User: I have a target and a starting nanobody (VHH), and I want to understand what makes a binder better here. The target is the Fe2OG dioxygenase domain-containing protein from Oceanospirillaceae, possibly one domain of it.
Target sequence: MTDSLLTKEQIQPPDYWLKNDFIAEHDAHAFFTQLLTQLPWRQDKIKMFGKEVEIPRLQVFMGDSGVEYTYSNLTLNTHPWHPTVLEIRNRIQALTGSTFNAALLNYYRNGQDSMGWHQDNEPELGDAPIIASVSLGASRPFMLRHLTDKQRKEQLILNNGSLLWMGPKLQAQWQHSLPKRPTSQSARINLTFRQVLTQKT
Starting nanobody: EVQLVESGGGLVQPGGSLRLSCTASGMGSFSYIMGWYRQAPGNQRELAATILSNGRIYYADSVKGRFTISRDKNTVYLQMNSLKPEDTAVYYCHLELQPGGVESLDYWGQGTQVTVSS

Here is the predicted structure of the unmutated complex.
């Protein structure tokens, strides 16, 4: 079922909505600068085949008090909400009717930074979650592919100030990635909003 | 280093049963997709059944109700019942690791022949 505020004309197969002018360009530039300079970005490491490997991007996780989240077997520190991130969340919630209590922010320093094929399927998110992604800075290609029929692919271009709303059917049946763009020198910040469902405190 | 060890397969009469298994070593605790694809002579390789690390299962329409995929730790089983001559194919174990932080990795078994013939 689509969210109550989104229409059938807005939602595209397989189950997403891309709004290119969600944040006006000058505001998006200001938000980019604020988040880039004010957040405690960290490049985390994961252990693969006996070696530590740096992920090809920096991250910050934030959310409501008591929210905990594990990603790629890495338990992330939950920071308090930054005011700019809350403003963006509030705009998404008003526009879409979807609600979110956490955000994973990704900082891609240039086109060499990336995110591999994956689903947002951590247990804390429940089955087939809704994810809202806001892009600031450089445009990057964003790839979707069907989970079990890999020849079914979609490419989206995520521009500065855009919102990508990804619905439950997309999350259940499709993977996504942000491929490298080797010649790009420009930075991108992505804010992925999510609803963390079960919290044991 | 990931390794896949396949077993099972063979020759069976129509209506018979076979059980395939595939054991993955070296996976770590990452998210994954694991299961079987099959390739009959003259055809492209196609999905038969798969299970995700979160427990979600997917079957091709051609095998629903006859095949059952299951998992015990790092071993995945494909129970094939009510076999038909159309099920004759090489069955390949497939593993896609999804570390999340880096690019995903695909691994294929060497393949196991299943022949359904009277």
């Amino acid at each position: 079922m689509t969210d109550s505020l989104l229409t059938k004309e807005q939602i595209q197969p397989p189950d997403y909505w891309l709004k290119n002018d969600f944040i006006a360009e000058h505001d998006a530039h200001a938000f980019f600068t604020q988040l880039l300079t004010q957040l405690p970005w960290r490049q985390d490491k994961i252990k693969m085949f006996g070696k530590e490997v740096e992920i090809p991007r920096l991250q910050v996780f934030m959310g409501d008090s008591g929210v905990e989240y594990t990603y790629s077997n890495l338990t992330l520190n939950t920071h308090p909400w930054h005011p700019t991130v809350l403003e963006i969340r509030n705009r998404i919630q008003a526009l879409t009717g979807s609600t979110f209590n956490a955000a994973l922010l990704n900082y891609y320093r240039n086109g060499q930074d990336s995110m591999g094929w994956h689903q947002d399927n951590e247990p804390e998110l429940g089955d087939a979650p809704i994810i809202a992604s806001v892009s600031l800075g450089a445009s990057r290609p964003f790839m979707l592919r069907h989970l079990t029929d890999k020849q079914r692919k979609e490419q989206l271009i995520l521009n500065n100030g855009s919102l990508l709303w990804m619905g439950p059917k997309l999350q259940a049946q499709w993977q996504h990635s942000l491929p490298k763009r080797p010649t790009s020198q420009s930075a991108r910040i992505n804010l992925t909003f999510r609803q963390v469902l079960t919290q044991k405190t | 280093e990931v390794q896949l060890v396949e077993s099972g397969g063979g020759l069976v009469q129509p209506g018979g049963s076979l059980r395939l298994s595939c054991t993955a070593s070296g996976m770590g605790s990452f998210s994954y997709i694991m299961g079987w694809y099959r390739q009959a002579p003259g055809n492209q390789r196609e999905l038969a059944a798969t299970i995700l690390s979160n427990g979600r299962i997917y079957y091709a329409d051609s095998v629903k109700g006859r095949f059952t995929i299951s998992r015990d730790k790092n071993t995945v089983y494909l129970q094939m019942n009510s076999l038909k001559p159309e099920d004759t194919a090489v069955y390949y174990c497939h593993l896609e690791l999804q570390p999340g932080g880096v690019e995903s990795l695909d691994y294929w078994g060497q393949g196991t022949q299943v022949t359904v013939s009277s």
Where does the nanobody sit?

Advisor: Residue numbers run sequentially along each chain, not by an antibody scheme. The site on the target has a greasy part (I46, M48, F49, I55), a polar rim (R57, Y71, S72, N73), a loop from S114 to N121, and a charged side with D127, R145 and K150 beside L147 and T148. The binder's CDR3 does most of the work: E96 forms salt bridges with R145 and K150 and an H-bond to Q175, L97 and L105 pack on F49, and P99 and V102 pack on M48. In CDR2, R56 pairs with D127. All structures and binding effects discussed here are computed, not measured, so whether any of these designs really binds is unknown.

User: Start with CDR3. True or false: compared with the parent sequence, G101→N plus L105→I changes predicted binding very little?

Advisor: False; binding is predicted to deteriorate, and by a large margin. In the parent sequence, the backbone of G101 H-bonds to R57 and L105 packs on F49. The model finds no reliable placement for the variant, so there are no new contacts to compare. They can't explain the result or say which substitution matters more. The parent sequence stays.

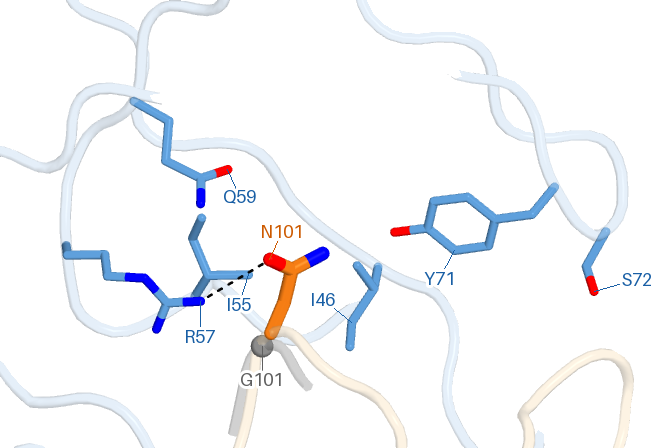
Close-up of G101→N, with the old side chain in gray, the new one in orange and target residues including I46, I55, R57 and Y71 in blue. Here and below, any dashes link polar atoms that lie close in one sampled model; the text counts only contacts that most of the models share.

User: What verdict would you give S104→N with Y107→F, also in CDR3?

Advisor: Neutral; predicted binding is flat. S104 only grazes W117 and R145, whereas N104 packs on W117 and its side chain H-bonds to that residue's backbone. Y107 has a faint contact with F49, and F107 has no lasting one. The gain at 104 perhaps adds little because it lies at the margin of the interface. The parent sequence is kept.

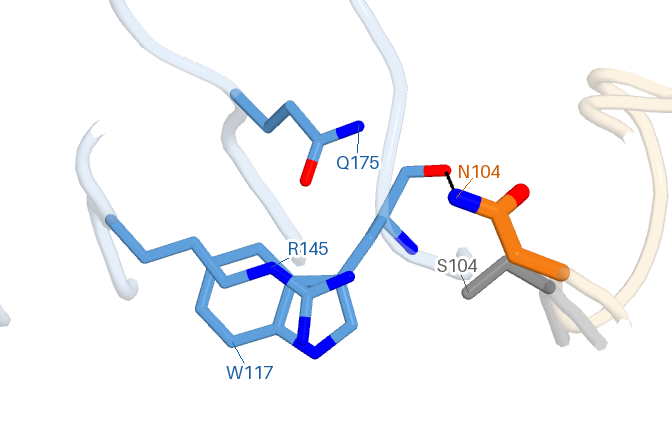
Close-up of S104→N beside target residues W117, R145 and Q175.

User: Would S29→T in CDR1 together with Y58→K in CDR2 be considered an affinity-maturing change?

Advisor: No, it is predicted to erode affinity. T29 keeps the H-bond that S29 makes to N73. Y58 packs on T148, while K58 makes only slight contact with H146 and T148, and the salt bridge from R56 to D127 disappears. Losing the aromatic ring at 58 probably costs packing, though the trial doesn't separate the two substitutions. Neither is carried forward.

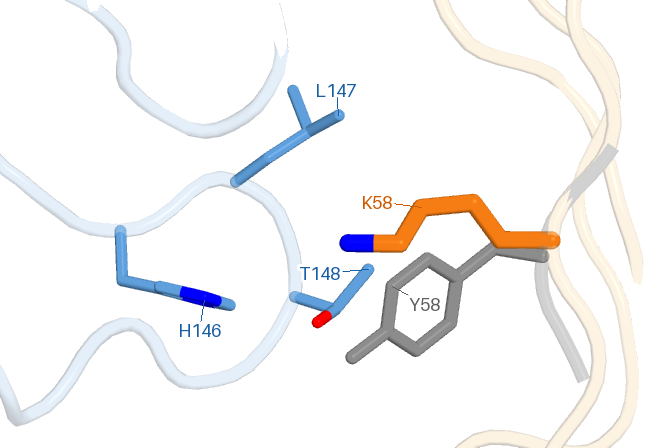
Close-up of Y58→K beside target residues H146, L147 and T148.

User: Is predicted binding diminished in the L97→R, Y107→R variant?

Advisor: Yes, greatly diminished. L97 packs on F49 and Y107 lightly touches the same residue, but the variant has no dependable modelled position from which to read new contacts. A likely factor is that charged arginine replaces a greasy leucine against an aromatic ring. The two changes came together, so neither can be blamed alone, and the parent sequence is unchanged.

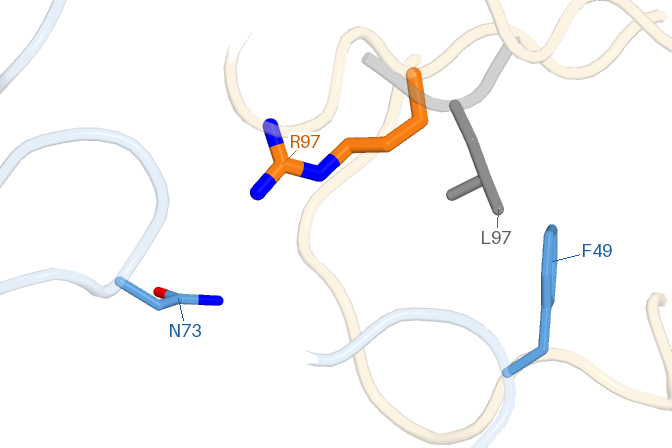
Close-up of L97→R beside target residues F49 and N73.

User: Is predicted binding lost with S53→R, a single substitution in CDR2?

Advisor: Yes, it declines. S53 has no steady contact with the target, and R53 gains packing on P123. Elsewhere, E1 now packs on F49, N54 H-bonds to D127, and the backbone of G100 bonds to S72 instead of R57 and Y71. E96 also loses its salt bridge with R145. The new contacts may not repay that lost charge pair. S53 stays.

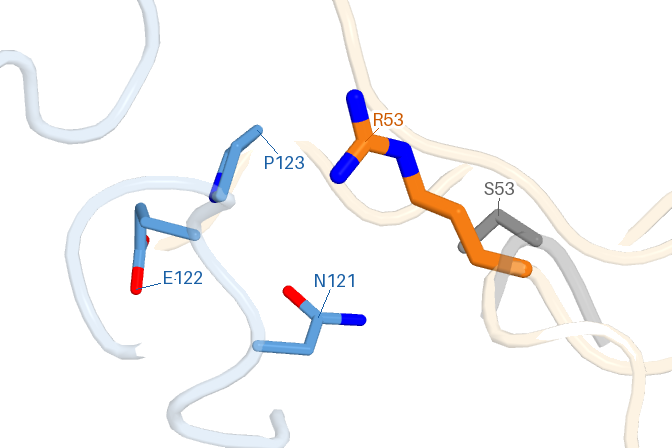
Close-up of S53→R, with the old binder laid onto the new pose, near target residues N121, E122 and P123.

User: What's the effect of R56→I plus E96→S on predicted binding?

Advisor: Negative, and strongly so. In the parent sequence, R56 pairs with D127, while E96 pairs with R145 and K150 and H-bonds to Q175. Isoleucine and serine carry no charge, so neither can form a salt bridge. That probably contributes, but the variant's pose is too uncertain to show what replaces those contacts, and the substitutions aren't separated. Both original residues remain.

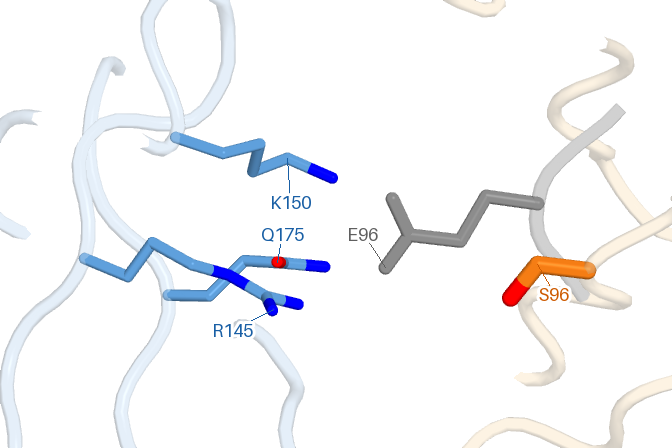
Close-up of E96→S beside target residues R145, K150 and Q175.

User: True or false: N54→S with E96→K changes predicted binding very little?

Advisor: False; binding is predicted to deteriorate sharply. N54 merely brushes N121, but E96 holds two positive target residues, R145 and K150. A lysine there would put like charge against like, a plausible cause of the drop. No trustworthy pose emerges to confirm it, and N54→S changed at the same time. The parent sequence stands.

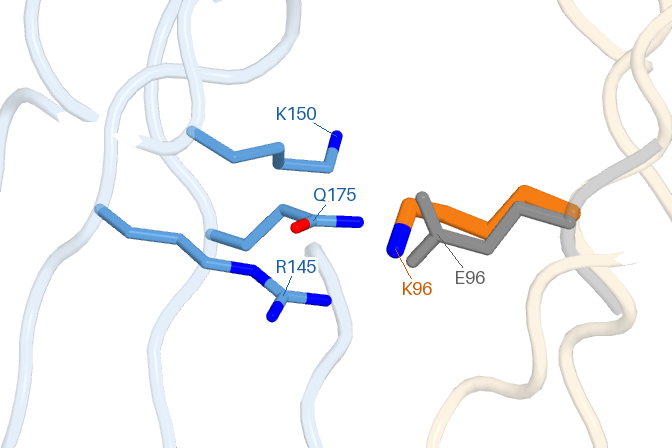
Close-up of E96→K, with the variant laid onto the earlier design's pose, near target residues R145, K150 and Q175.

User: What verdict would you give P99→S in CDR3?

Advisor: Favorable; predicted binding goes up. P99 packs on M48, and its backbone H-bonds to S72. S99 keeps the backbone bond but gives up the packing. Nearby, S31 gains an H-bond to N121, and Q98 packs on H118 while its side chain H-bonds to the backbone of Q119. Those polar gains may outweigh the lost packing. With this one change, the design becomes the new parent sequence.

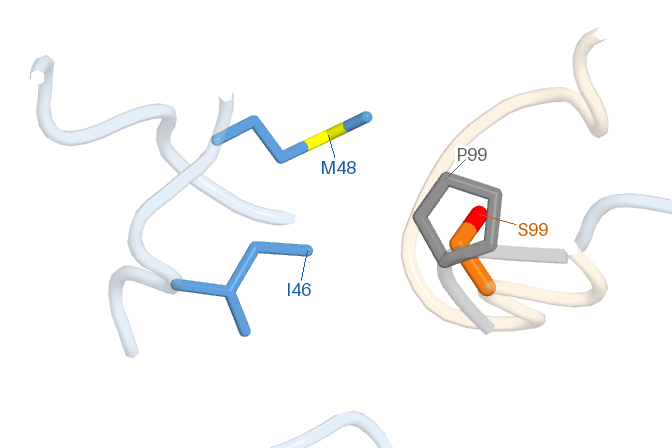
Close-up of P99→S beside target residues I46 and M48.

User: Building on S99, would G100→L plus V102→I be considered an affinity-maturing change?

Advisor: No, predicted affinity stays flat. L100 keeps the backbone H-bond to R57 and adds packing on Y71 and H118, but the backbone-to-backbone bond between G100 and G116 is gone. I102 packs on I46 and M48 just as V102 does. S99 also loses its backbone bond to S72. Added greasy contact and lost H-bonds may roughly cancel. The substitutions are not kept.

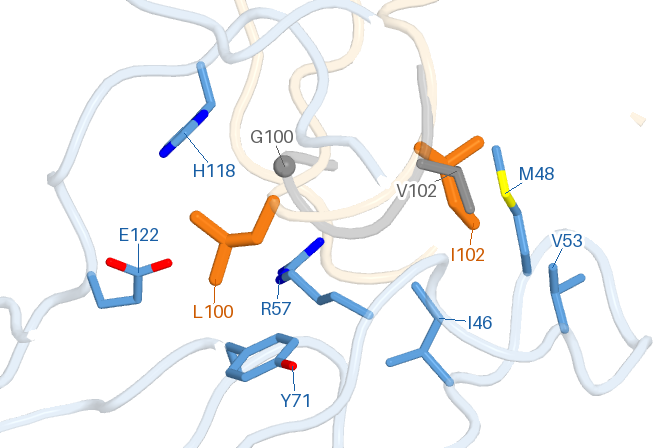
Close-up of G100→L and V102→I, near target residues including I46, M48, R57, Y71 and H118.

User: Back to position 96: is predicted binding diminished in the E96→R variant?

Advisor: Yes, by a large margin, and this time the substitution stands alone. E96 again pairs with R145 and K150 and H-bonds to Q175 in the parent sequence. Arginine reverses the charge, so repulsion from those two residues is a reasonable inference, although the model settles on no clear pose for the variant. E96 is retained.

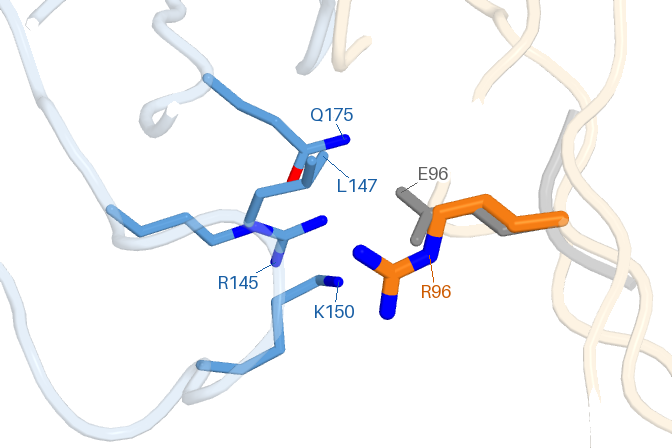
Close-up of E96→R, with the variant laid onto the earlier design's pose, near target residues R145, L147, K150 and Q175.

User: Is predicted binding lost with Q98→M?

Advisor: Yes, it declines. Q98 packs on H118 and Q119, and its side chain H-bonds to Q119, to that residue's backbone and to Q175. M98 only packs on Q175, and S31 loses its H-bond to N121. Methionine lacks glutamine's polar amide, which likely explains much of the lost bonding. Q98 stays in the parent sequence.

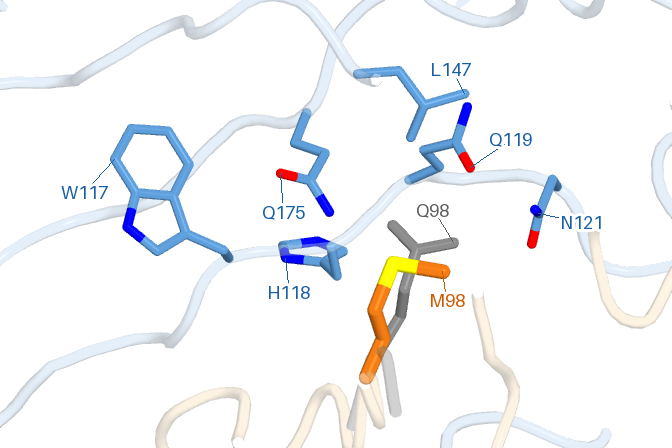
Close-up of Q98→M, near target residues including H118, Q119, N121 and Q175.

User: What's the effect of N54→L with G100→L on predicted binding?

Advisor: Negative, with a large drop. N54 barely meets N121, while the backbone of G100 bonds to R57 and G116. The variant can't be placed with any certainty, so contacts don't explain the loss. Leucine at 100 was tolerated alongside V102→I, which casts some suspicion on N54→L, but no trial tests that change alone. The parent sequence is unaltered.

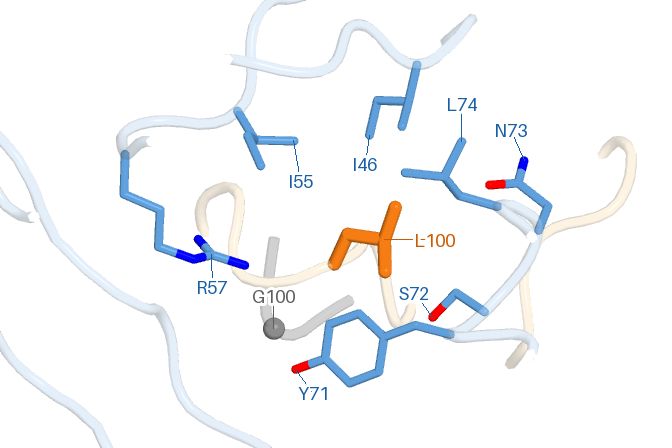
Close-up of G100→L, near target residues including I46, I55, R57, Y71 and S72.

User: True or false: Q98→L plus S104→V changes predicted binding very little?

Advisor: True. L98 loses the H-bonds of Q98 and just touches Q175, while V104 packs on W117. The whole pose also shifts: F30 packs on F49, and Y37 packs on K150 and H-bonds to its backbone. In exchange, V2 leaves F49, S31 loses N121 and R56 loses its salt bridge with D127. The new contacts may offset the old, but the shift prevents assigning credit. Neither substitution is adopted.

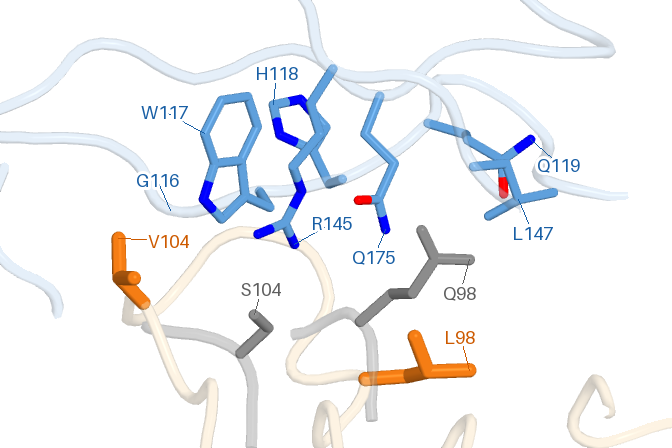
Close-up of Q98→L and S104→V, near target residues including W117, H118, Q119, R145 and Q175.

User: What verdict would you give G28→E in CDR1 with G101→L in CDR3?

Advisor: Favorable; predicted binding goes up. G28 has no steady contact, whereas E28 packs on M48 and F49 and its side chain H-bonds to the backbone of F49. L101 gives up the backbone bond to R57 but packs on I46, M48 and I55. V102 loses M48, and L105 loses F49. Greasy leucine suits that greasy patch, though the gain can't be divided between the two changes. Both enter the new parent sequence.

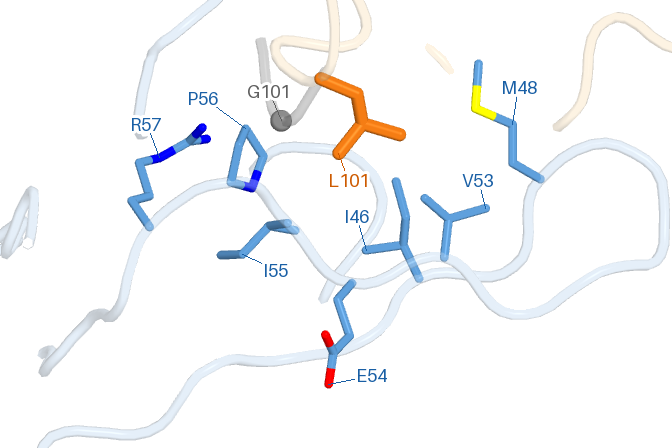
Close-up of G101→L, near target residues including I46, M48, I55, P56 and R57.

User: Would S29→D plus S99→Y be considered an affinity-maturing change?

Advisor: No, it is predicted to erode affinity. D29 touches N73 as faintly as S29 does. Y99 keeps the backbone H-bond to S72 and adds packing on M48, yet F30 loses I46 and Q98 loses its H-bond to the backbone of Q119. The bulk of tyrosine may disturb those neighbors, but the trial can't isolate it. Both serines stay.

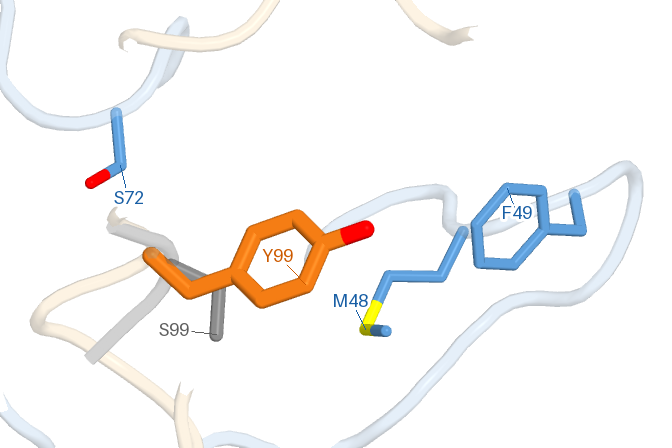
Close-up of S99→Y beside target residues M48, F49 and S72.

User: Is predicted binding diminished in the S29→I, L105→E variant?

Advisor: Yes, diminished. I29 gains a backbone H-bond to N73, where S29 has only a light contact. L105 packs on M48, but E105 finds no stable partner, and E28 loses its H-bond to the backbone of F49. Swapping a greasy side chain for a charged one beside M48 is a likely cost, though S29→I may contribute. The parent sequence holds.

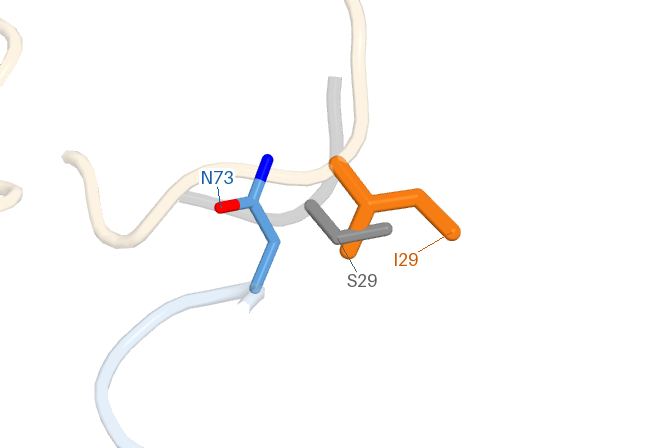
Close-up of S29→I beside target residue N73.

User: Is predicted binding lost with G100→T plus L101→N?

Advisor: No, it is gained. T100 keeps the backbone bonds of G100 to R57 and G116; its side chain adds H-bonds to R57 and S72 and packs on Y71, M115 and H118. N101 retains the packing of L101 on I46, M48 and I55, adds P56, and H-bonds through its side chain to the backbone of E54. S29 regains its H-bond to N73, and F30 moves from I46 to F49, while S99 loses S72. Side chains that both pack and H-bond may suit this mixed surface. N101 also appeared in the first trial, but there with L105→I and without the later changes. Both substitutions are carried forward.

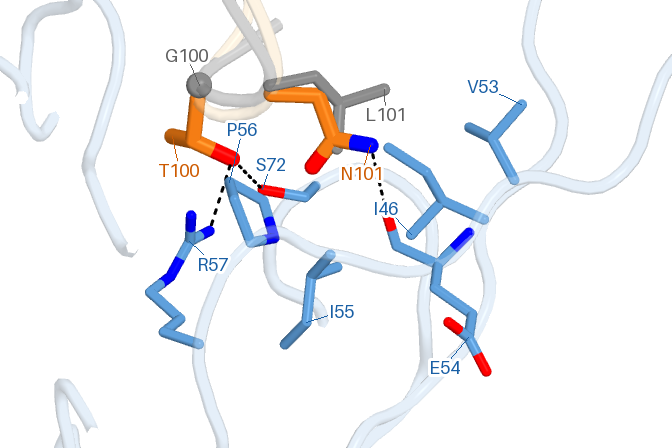
Close-up of L101→N and G100→T, near target residues including I46, E54, I55, R57 and S72.

User: So which design is best overall, and how does it differ from the start?

Advisor: The last parent sequence is best, predicted to bind far better than the start. It carries G28→E, P99→S, G100→T and G101→N.
Final design: EVQLVESGGGLVQPGGSLRLSCTASGMESFSYIMGWYRQAPGNQRELAATILSNGRIYYADSVKGRFTISRDKNTVYLQMNSLKPEDTAVYYCHLELQSTNVESLDYWGQGTQVTVSS

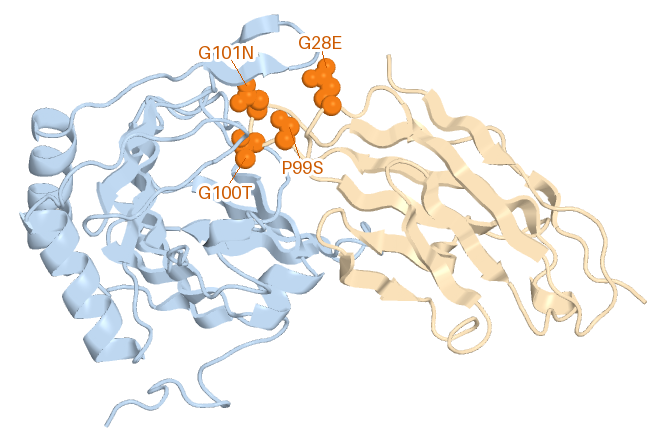
The whole final complex, with the target in pale blue, the binder in pale orange and the side chains that differ from the start as orange spheres.

User: What does this target want from a binder?

Advisor: The predictions favor an acid at 96 to face R145 and K150. Serine, lysine and arginine there all go with large losses, and arginine does so alone. They favor keeping glutamine at 98 for its H-bonds around Q119 and Q175: methionine alone is worse, although leucine is neutral alongside S104→V in a shifted pose.

Against the greasy patch, leucine at 97 and 105 looks worth keeping. Charged replacements at both fare worse, but always with a second change. At 100 and 101, threonine and asparagine together combine packing with H-bonds, and their shares remain unknown. Asparagine at 101 is not good in every setting, and leucine there also accompanies a gain. E28 is promising beside F49, but was tested only with G101→L.

At 99, small serine beats proline, while tyrosine accompanies a loss. In CDR2, the predictions favor keeping R56 opposite D127 and an aromatic residue at 58, both with the doubt of paired changes, and they advise against arginine at 53. Positions 104 and 107 offer little: changes at 104 are neutral in pairs, as is phenylalanine at 107. Above all, avoid placing positive charge against R145 and K150, or trading greasy contacts at M48 and F49 for charge that finds no partner.